Mutations in a nanobody against an antenna protein

Target antenna protein: MTTDFEDYIIGHWTNKSQAQSNPHHFVSVEIIWKRHEEGYQSMNYKRAEGPDYFYRKKNHKFVQISDTEVLVENYHLDWTRHEDCDILFTFDGHAWHGQLACPGKCYGYRGDRVVSEIHAYGDKLHTMDQGYDIKTGELVWGSEQLYKFTRMGE

Starting nanobody, numbered sequentially along the chain: EVKLVESGGGLVQPGGSLRLSCAASGFTVSRYEMGWYRQTPGKQRDLVADIDPLGYKRYGDSVKGRFTISRDNTKNTVYLQMNSLKPEDTAVYYCARIDDVDRDITTYWGQGTQVTVSS

Co-folded model of the target and the binder:
């Protein structure tokens, strides 16, 4: 049995339909996942601004654990590890579902506690990323609803 | 060239309000993380508030509930509405653009505007 996790993730993604239908809750963004150097790279940008003005860019490696489990290691752009921020994806027979491998241990550069949830269906990519203040436990950035992406028509 | 010009500082009594403005040129404020920081003599610049490209806002603990950051993209300006001012809010307030491409942080500062809260 072969698992083609890369085929579920790699591509150019848009939430245009979601953002147009619900602009008060969702920014219109695009995500590019591509092969890059010794691994992969993801890049997020607002659709209106274009890729030259991305707001998030990370390097990644995909580590196959089993036929139904892939660990996505998160790296800074210099390929040093972003500690404790790996995402473990599990295949349920139809889709890959990802959550932090070490919940409660992933921190952003400002010290916020990161929570990440990603679901890859092949033709759809749903994500929810959040940051919490470690002292108050309050949500300081991120959506309380899934961003729902579909592939760009290229 | 990146340029940030703060205005709206001044002397105000405790309990009063001020609105600081940061007029930006050379870039579009909605593309970058923008922030307000403050500094008293002999201390580091402390985060007061920031707003990221997606519009998410963060506040320092001592100002939360009293201060509000906002931006007006048509005027390319970032604001800090400061309410219920206290003597401990006295500081020089700086507007900042923070370029954070992963860990590669570059900060662009304005020249600052003085806020003094005193009777």
């Amino acid at each position: 049995m072969t698992t083609d996790f890369e085929d579920y993730i790699i591509g150019h993604w848009t939430n245009k339909s979601q953002a147009q239908s619900n602009p008060h809750h969702f920014v219109s963004v695009e995500i590019i996942w591509k092969r890059h150097e010794e691994g992969y790279q993801s890049m997020n940008y607002k659709r209106a601004e274009g890729p030259d003005y991305f707001y998030r860019k990370k390097n990644h490696k995909f580590v196959q654990i089993s036929d139904t489990e892939v660990l996505v290691e998160n790296y800074h752009l210099d390929w040093t590890r972003h500690e404790d921020c790996d995402i473990l994806f599990t295949f349920d027979g139809h889709a890959w579902h990802g959550q932090l491998a070490c919940p409660g241990k992933c921190y952003g550069y400002r010290g916020d506690r990161v929570v990440s949830e990603i679901h890859a269906y092949g033709d759809k990519l749903h994500t929810m990323d959040q940051g919490y203040d470690i002292k108050t436990g309050e949500l300081v950035w991120g959506s309380e609803q899934l961003y729902k992406f579909t592939r760009m028509g290229e | 060239e990146v340029k940030l010009v703060e205005s709206g500082g001044g002397l105000v009594q405790p309990g009063g309000s001020l609105r600081l403005s940061c007029a930006a040129s050379g870039f579009t404020v909605s593309r970058y993380e923008m922030g307000w920081y403050r500094q008293t003599p002999g201390k580091q610049r402390d985060l007061v508030a920031d707003i990221d490209p997606l519009g998410y806002k963060r506040y320092g603990d001592s100002v939360k509930g009293r201060f509000t950051i906002s931006r007006d993209n048509t005027k390319n300006t970032v604001y800090l509405q400061m309410n219920s001012l206290k003597p401990e809010d006295t500081a020089v307030y700086y507007c900042a653009r923070i370029d954070d491409v992963d860990r590669d942080i570059t900060t662009y500062w304005g020249q600052g505007t003085q806020v003094t809260v005193s009777s």

Nothing here was measured: all structures and effects on binding were predicted by a model.

In round 1, p.Tyr32Trp and p.Asp50Lys in the binder greatly weakened predicted binding. Tyr32 had only grazed target Tyr53, while Asp50 had formed a salt bridge with target Arg110. The variant could not be placed reliably. Lysine may have repelled that arginine, although the bulkier tryptophan could also have contributed.

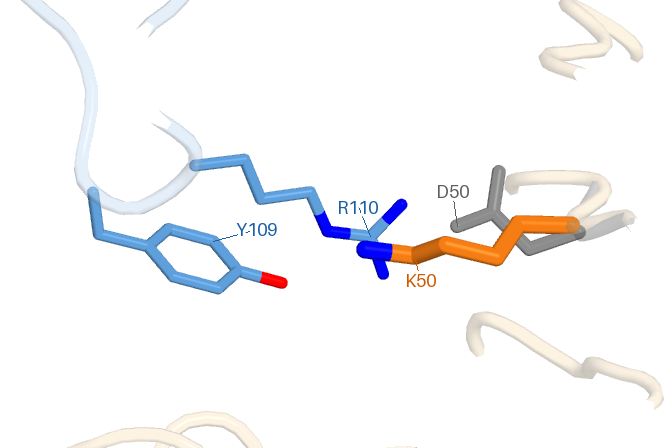
p.Asp50Lys overlaid on the parent's pose near target Tyr109 and Arg110, with the old side chain gray, the new one orange and target residues blue. In every panel, a dashed line is a polar contact in that particular model; the discussion ignores those that don't recur across predictions.

For round 2, p.Leu54Gly with p.Asp100Asn, much weaker binding was computed. Leu54 had rested against target Val27, Lys46 and Tyr55, and Asp100 had hydrogen-bonded to target Tyr109. No dependable pose emerged, but glycine, having no side chain, would presumably have left the leucine's patch uncovered.

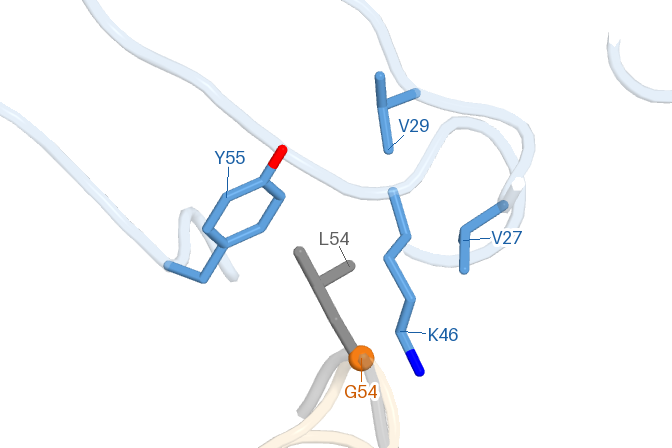
p.Leu54Gly overlaid on the parent's pose near target Val27, Val29, Lys46 and Tyr55.

In round 3, p.Glu33Trp, p.Leu54Met and p.Asp100Leu appeared to improve modelled binding greatly, and the variant became the parent. Trp33 lay against target Arg110 without the glutamate's salt bridge. The longer, flexible Met54 kept the leucine's partners and also reached target Val29. Leu100 retained packing on target Tyr109 but gave up the hydrogen bond. Better nonpolar contact was a plausible cause, though no single mutation could be credited.

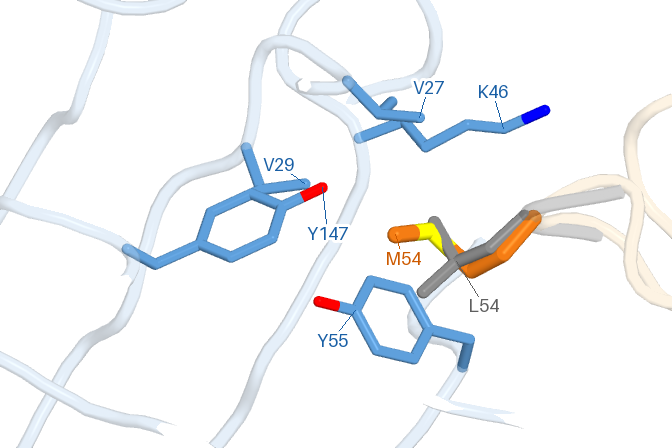
p.Leu54Met beside target Val27, Val29, Lys46 and Tyr55.

Round 4 introduced p.Pro53Val and p.Leu100Ile, which strengthened predicted binding and were carried forward. Val53 preserved the backbone hydrogen bond to target Lys46 and restored packing on target Tyr55, which the proline had lost in round 3. Ile100 touched target Arg110 as well as Tyr109. Both side chains branch close to the backbone, a shape that may have fitted these surfaces better.

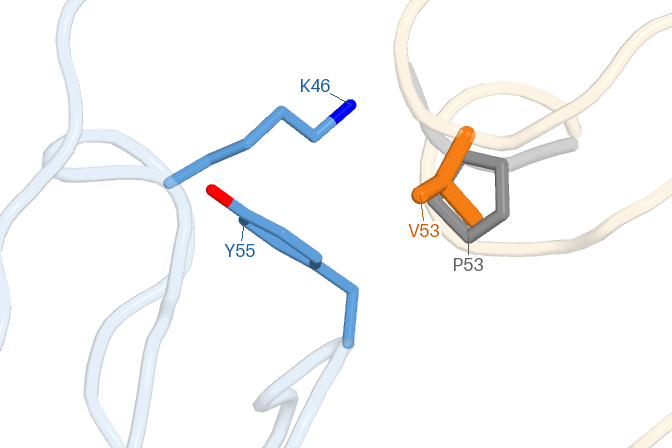
p.Pro53Val beside target Lys46 and Tyr55.

For p.Tyr56Ile with p.Asp102Phe, in round 5, computed binding was far weaker. Tyr56 had packed against target Trp141 and Gly142 and hydrogen-bonded to that loop's backbone. Asp102 had hydrogen-bonded to target Tyr109 and the backbone of target Leu77. Neither new side chain could make such bonds, perhaps explaining why no convincing complex was found.

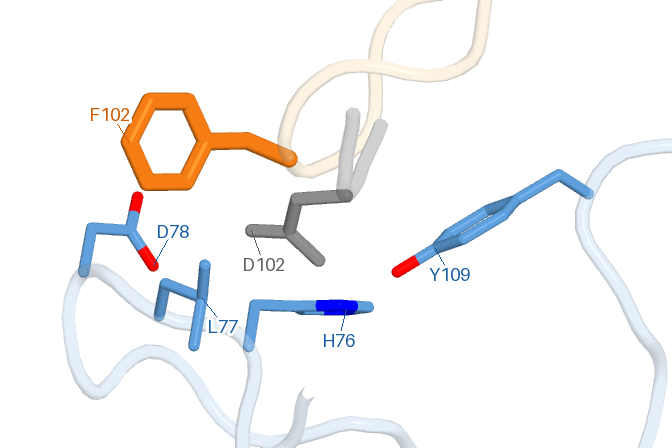
p.Asp102Phe beside target His76, Leu77, Asp78 and Tyr109.

In round 6, p.Met54Lys, p.Tyr56Asn and p.Arg103Tyr appeared to impair modelled binding severely, and the pose was uncertain. Lysine brought a charge to a largely nonpolar patch, asparagine removed the ring beside target Trp141, and tyrosine could not reproduce Arg103's salt bridge with target Asp78. Any of these could have mattered.

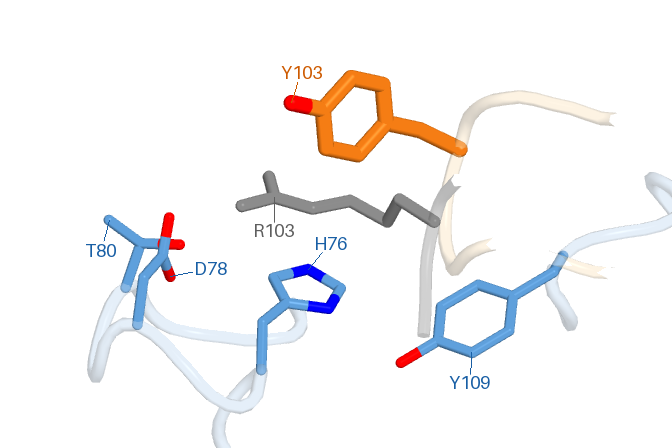
p.Arg103Tyr overlaid on the parent's pose near target His76, Asp78, Thr80 and Tyr109.

Round 7 brought p.Met54Leu and p.Ile100Asn, which weakened predicted binding. Leu54 fell short of target Val29, and the polar Asn100 merely brushed target Tyr109, whereas isoleucine had packed against both it and target Arg110. Both losses were consistent with a benefit from nonpolar coverage.

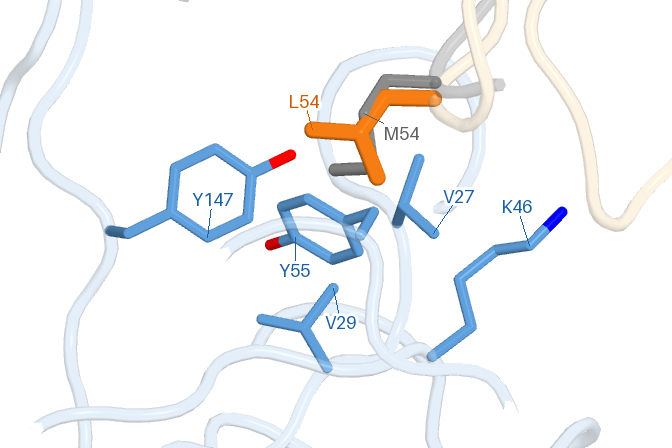
p.Met54Leu beside target Val27, Val29, Lys46 and Tyr55.

The computation for round 8, p.Tyr56Ala with p.Asp102Glu, gave much weaker binding. Ala56 still touched target Trp141 and Glu102 still touched target Leu77, but both positions lost their hydrogen bonds. Glutamate kept the aspartate's charge, suggesting that the bonds at binder position 102 also depended on side-chain length.

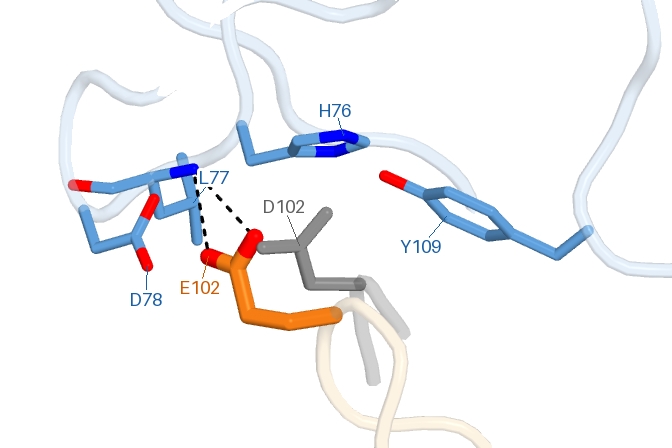
p.Asp102Glu beside target His76, Leu77, Asp78 and Tyr109.

In round 9, p.Arg58Tyr and p.Ile105Lys appeared to have little effect on modelled binding, so the parent was retained. Both original residues had made only glancing contact. Tyr58 settled against target Arg110 and Val140, while Lys105 found no lasting partner. Binder Asp102 and Arg103 lost contact with target Tyr109 as binder Trp33 gained it, so the changes may have cancelled out.

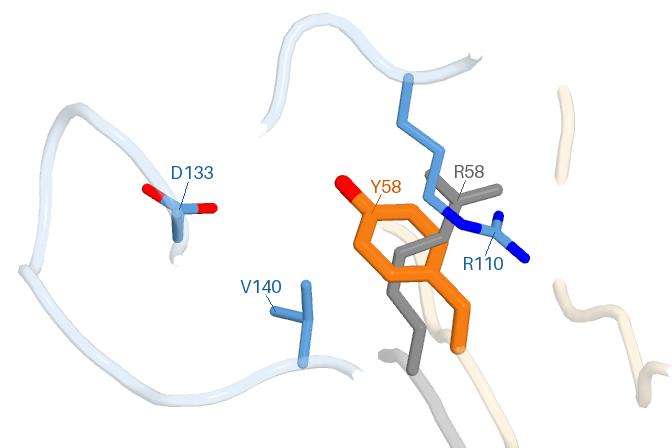
p.Arg58Tyr beside target Arg110, Asp133 and Val140.

Round 10's p.Tyr56Leu and p.Arg103Ser sharply weakened predicted binding and left no trustworthy pose. Leucine lacked the hydroxyl with which tyrosine could bond to the backbone of target Gly142 and Ser143. Serine was probably too short to replace the arginine's contacts with target His76, Asp78, Thr80 and Tyr109.

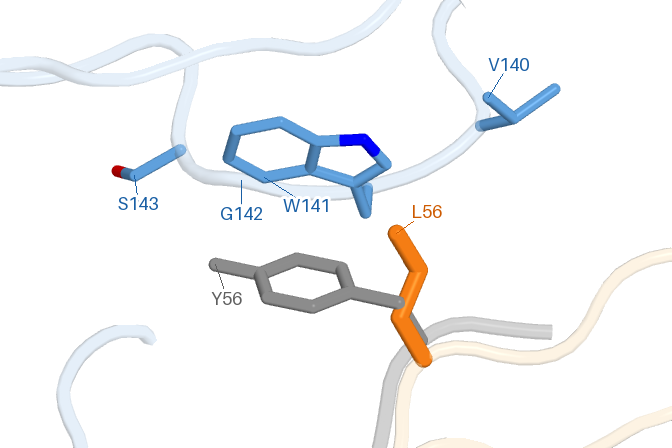
p.Tyr56Leu beside target Val140, Trp141, Gly142 and Ser143.

For round 11, p.Trp33Asn with p.Asp50Glu, tighter binding was computed, and this variant became the parent. Asn33 gave up the tryptophan's packing on target Arg110. Asp50 had by then lost steady contact with the target, and Glu50, one carbon longer, restored the salt bridge to that arginine. Binder Arg58 also paired with target Asp112. Longer reach, room freed by removing the tryptophan, or both could have helped.

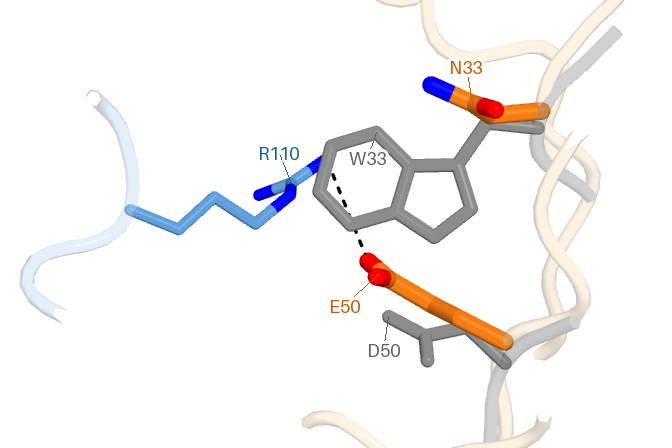
p.Asp50Glu and p.Trp33Asn beside target Arg110.

In round 12, p.Ile98Asp and p.Ile100Tyr appeared to impair modelled binding. Asp98 turned a marginal contact with target Arg110 into a salt bridge, and Tyr100 kept the packing on target Tyr109 while adding packing and a hydrogen bond to that same arginine. These gains did not explain the result, although binder Asp102 also came near the like-charged target Asp78.

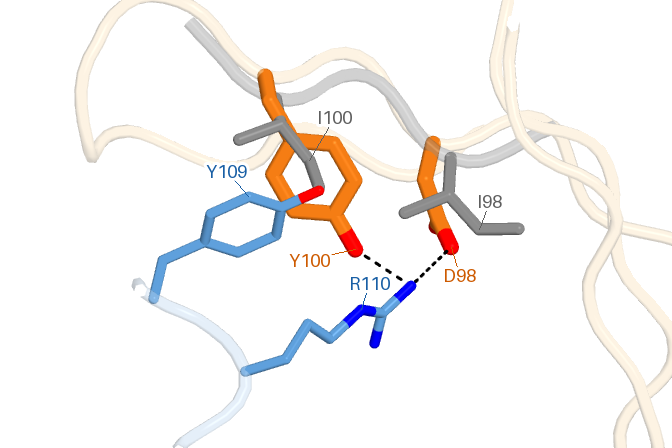
p.Ile100Tyr and p.Ile98Asp beside target Tyr109 and Arg110.

Round 13 combined p.Arg31Phe and p.Asp102Tyr, which greatly weakened predicted binding. Arg31 had made a salt bridge with target Glu49 and a hydrogen bond to target Tyr53, while Asp102 had bonded to target His76, Leu77 and Tyr109. The variant had no well-defined pose, and the large rings may have disrupted either polar network.

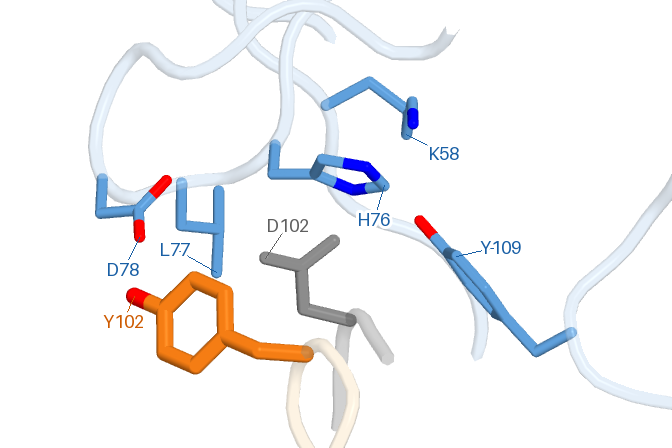
p.Asp102Tyr overlaid on the parent's pose near target Lys58, His76, Leu77 and Tyr109.

Computed binding for round 14, p.Glu50Gln with p.Arg58Trp, was weaker. Neutral Gln50 only skimmed target Tyr109 and Arg110, and Trp58 leaned on target Val140 instead of pairing with target Asp112. Both salt bridges gained in round 11 were gone, a likely reason for the decline.

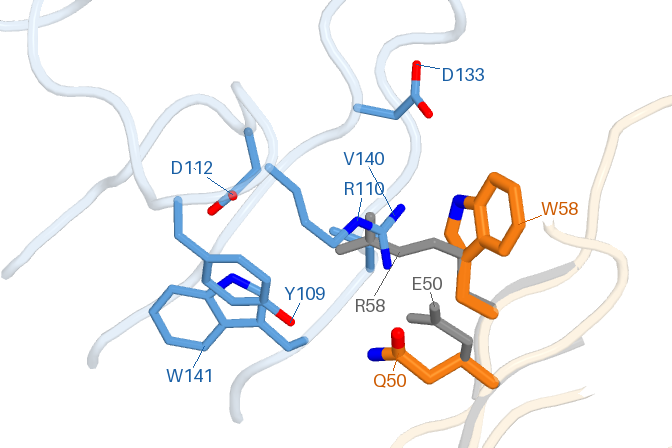
p.Arg58Trp and p.Glu50Gln beside target Tyr109, Arg110, Asp112 and Val140.

In round 15, p.Ser30Arg and p.Tyr56Ile appeared to impair modelled binding severely. Arg30 kept the backbone bond to target Lys46 and replaced a hydrogen bond to target Glu49 with a salt bridge. Ile56, however, scarcely reached the loop around target Trp141, and binder Arg58 parted from target Asp112. Every variant lacking Tyr56 fared far worse, which implicated the tyrosine, although it was never mutated alone.

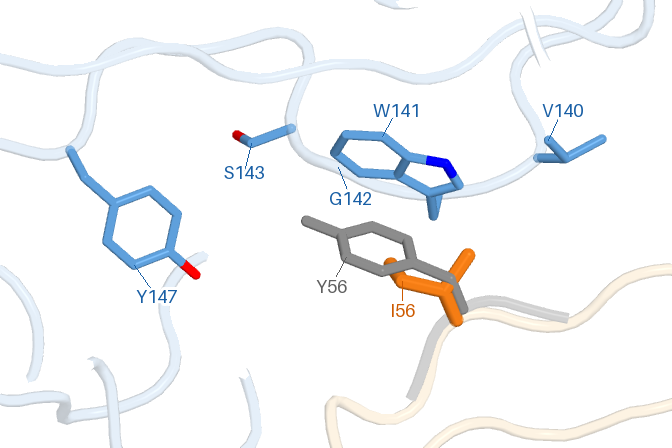
p.Tyr56Ile beside target Val140, Trp141, Gly142 and Ser143.

Round 16's p.Arg58Tyr and p.Asp102Asn weakened predicted binding. Tyr58 exchanged the salt bridge with target Asp112 for contacts with target Arg110 and Trp141. Asn102 held on to target Leu77 but lost the hydrogen bonds to target His76 and Tyr109. Tyr58 had been tolerated in round 9, but that parent had no such salt bridge to lose, so either mutation could have been responsible.

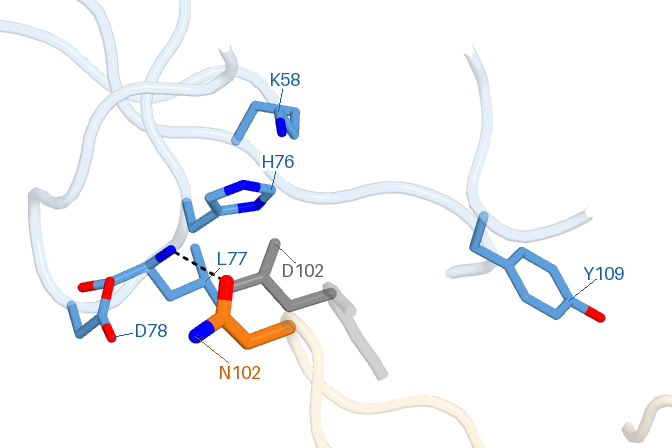
p.Asp102Asn beside target Lys58, His76, Leu77 and Tyr109.

The best design overall came from round 11 and was predicted to bind far better than the start. It carried p.Glu33Asn, p.Asp50Glu, p.Pro53Val, p.Leu54Met and p.Asp100Ile.

Its sequence: EVKLVESGGGLVQPGGSLRLSCAASGFTVSRYNMGWYRQTPGKQRDLVAEIDVMGYKRYGDSVKGRFTISRDNTKNTVYLQMNSLKPEDTAVYYCARIDIVDRDITTYWGQGTQVTVSS

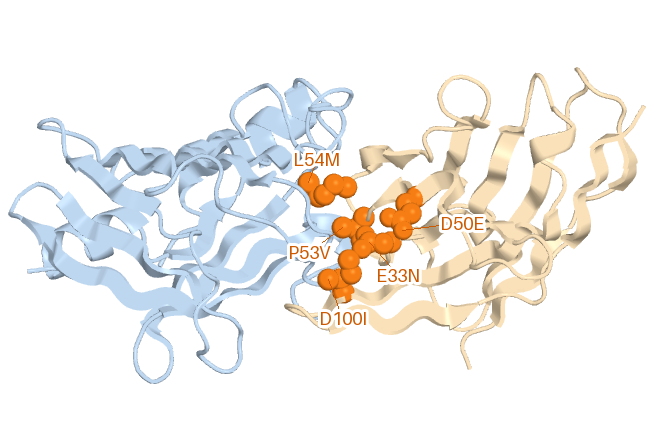
The whole final complex, with the target pale blue, the binder pale orange and side chains that differ from the start as orange spheres.

Taken together, the predictions favored nonpolar side chains at three binder positions: valine at 53 against target Tyr55, methionine at 54 reaching target Val27 and Val29, and isoleucine at 100 against target Tyr109. Around these they favored well-placed charges, with binder Arg31, Glu50, Arg58 and Arg103 pairing with target Glu49, Arg110, Asp112 and Asp78, respectively. Most consistently, they favored keeping the ring and hydroxyl of binder Tyr56 at the target's Trp141 loop, and the short, acidic binder Asp102 among target His76, Leu77 and Tyr109.

Although mutations always came in groups, the predictions argued against replacing either of those two binder residues, against glycine or lysine at 54, and against removing or reversing the negative charge at 50. Extra contacts alone did not ensure better predicted binding.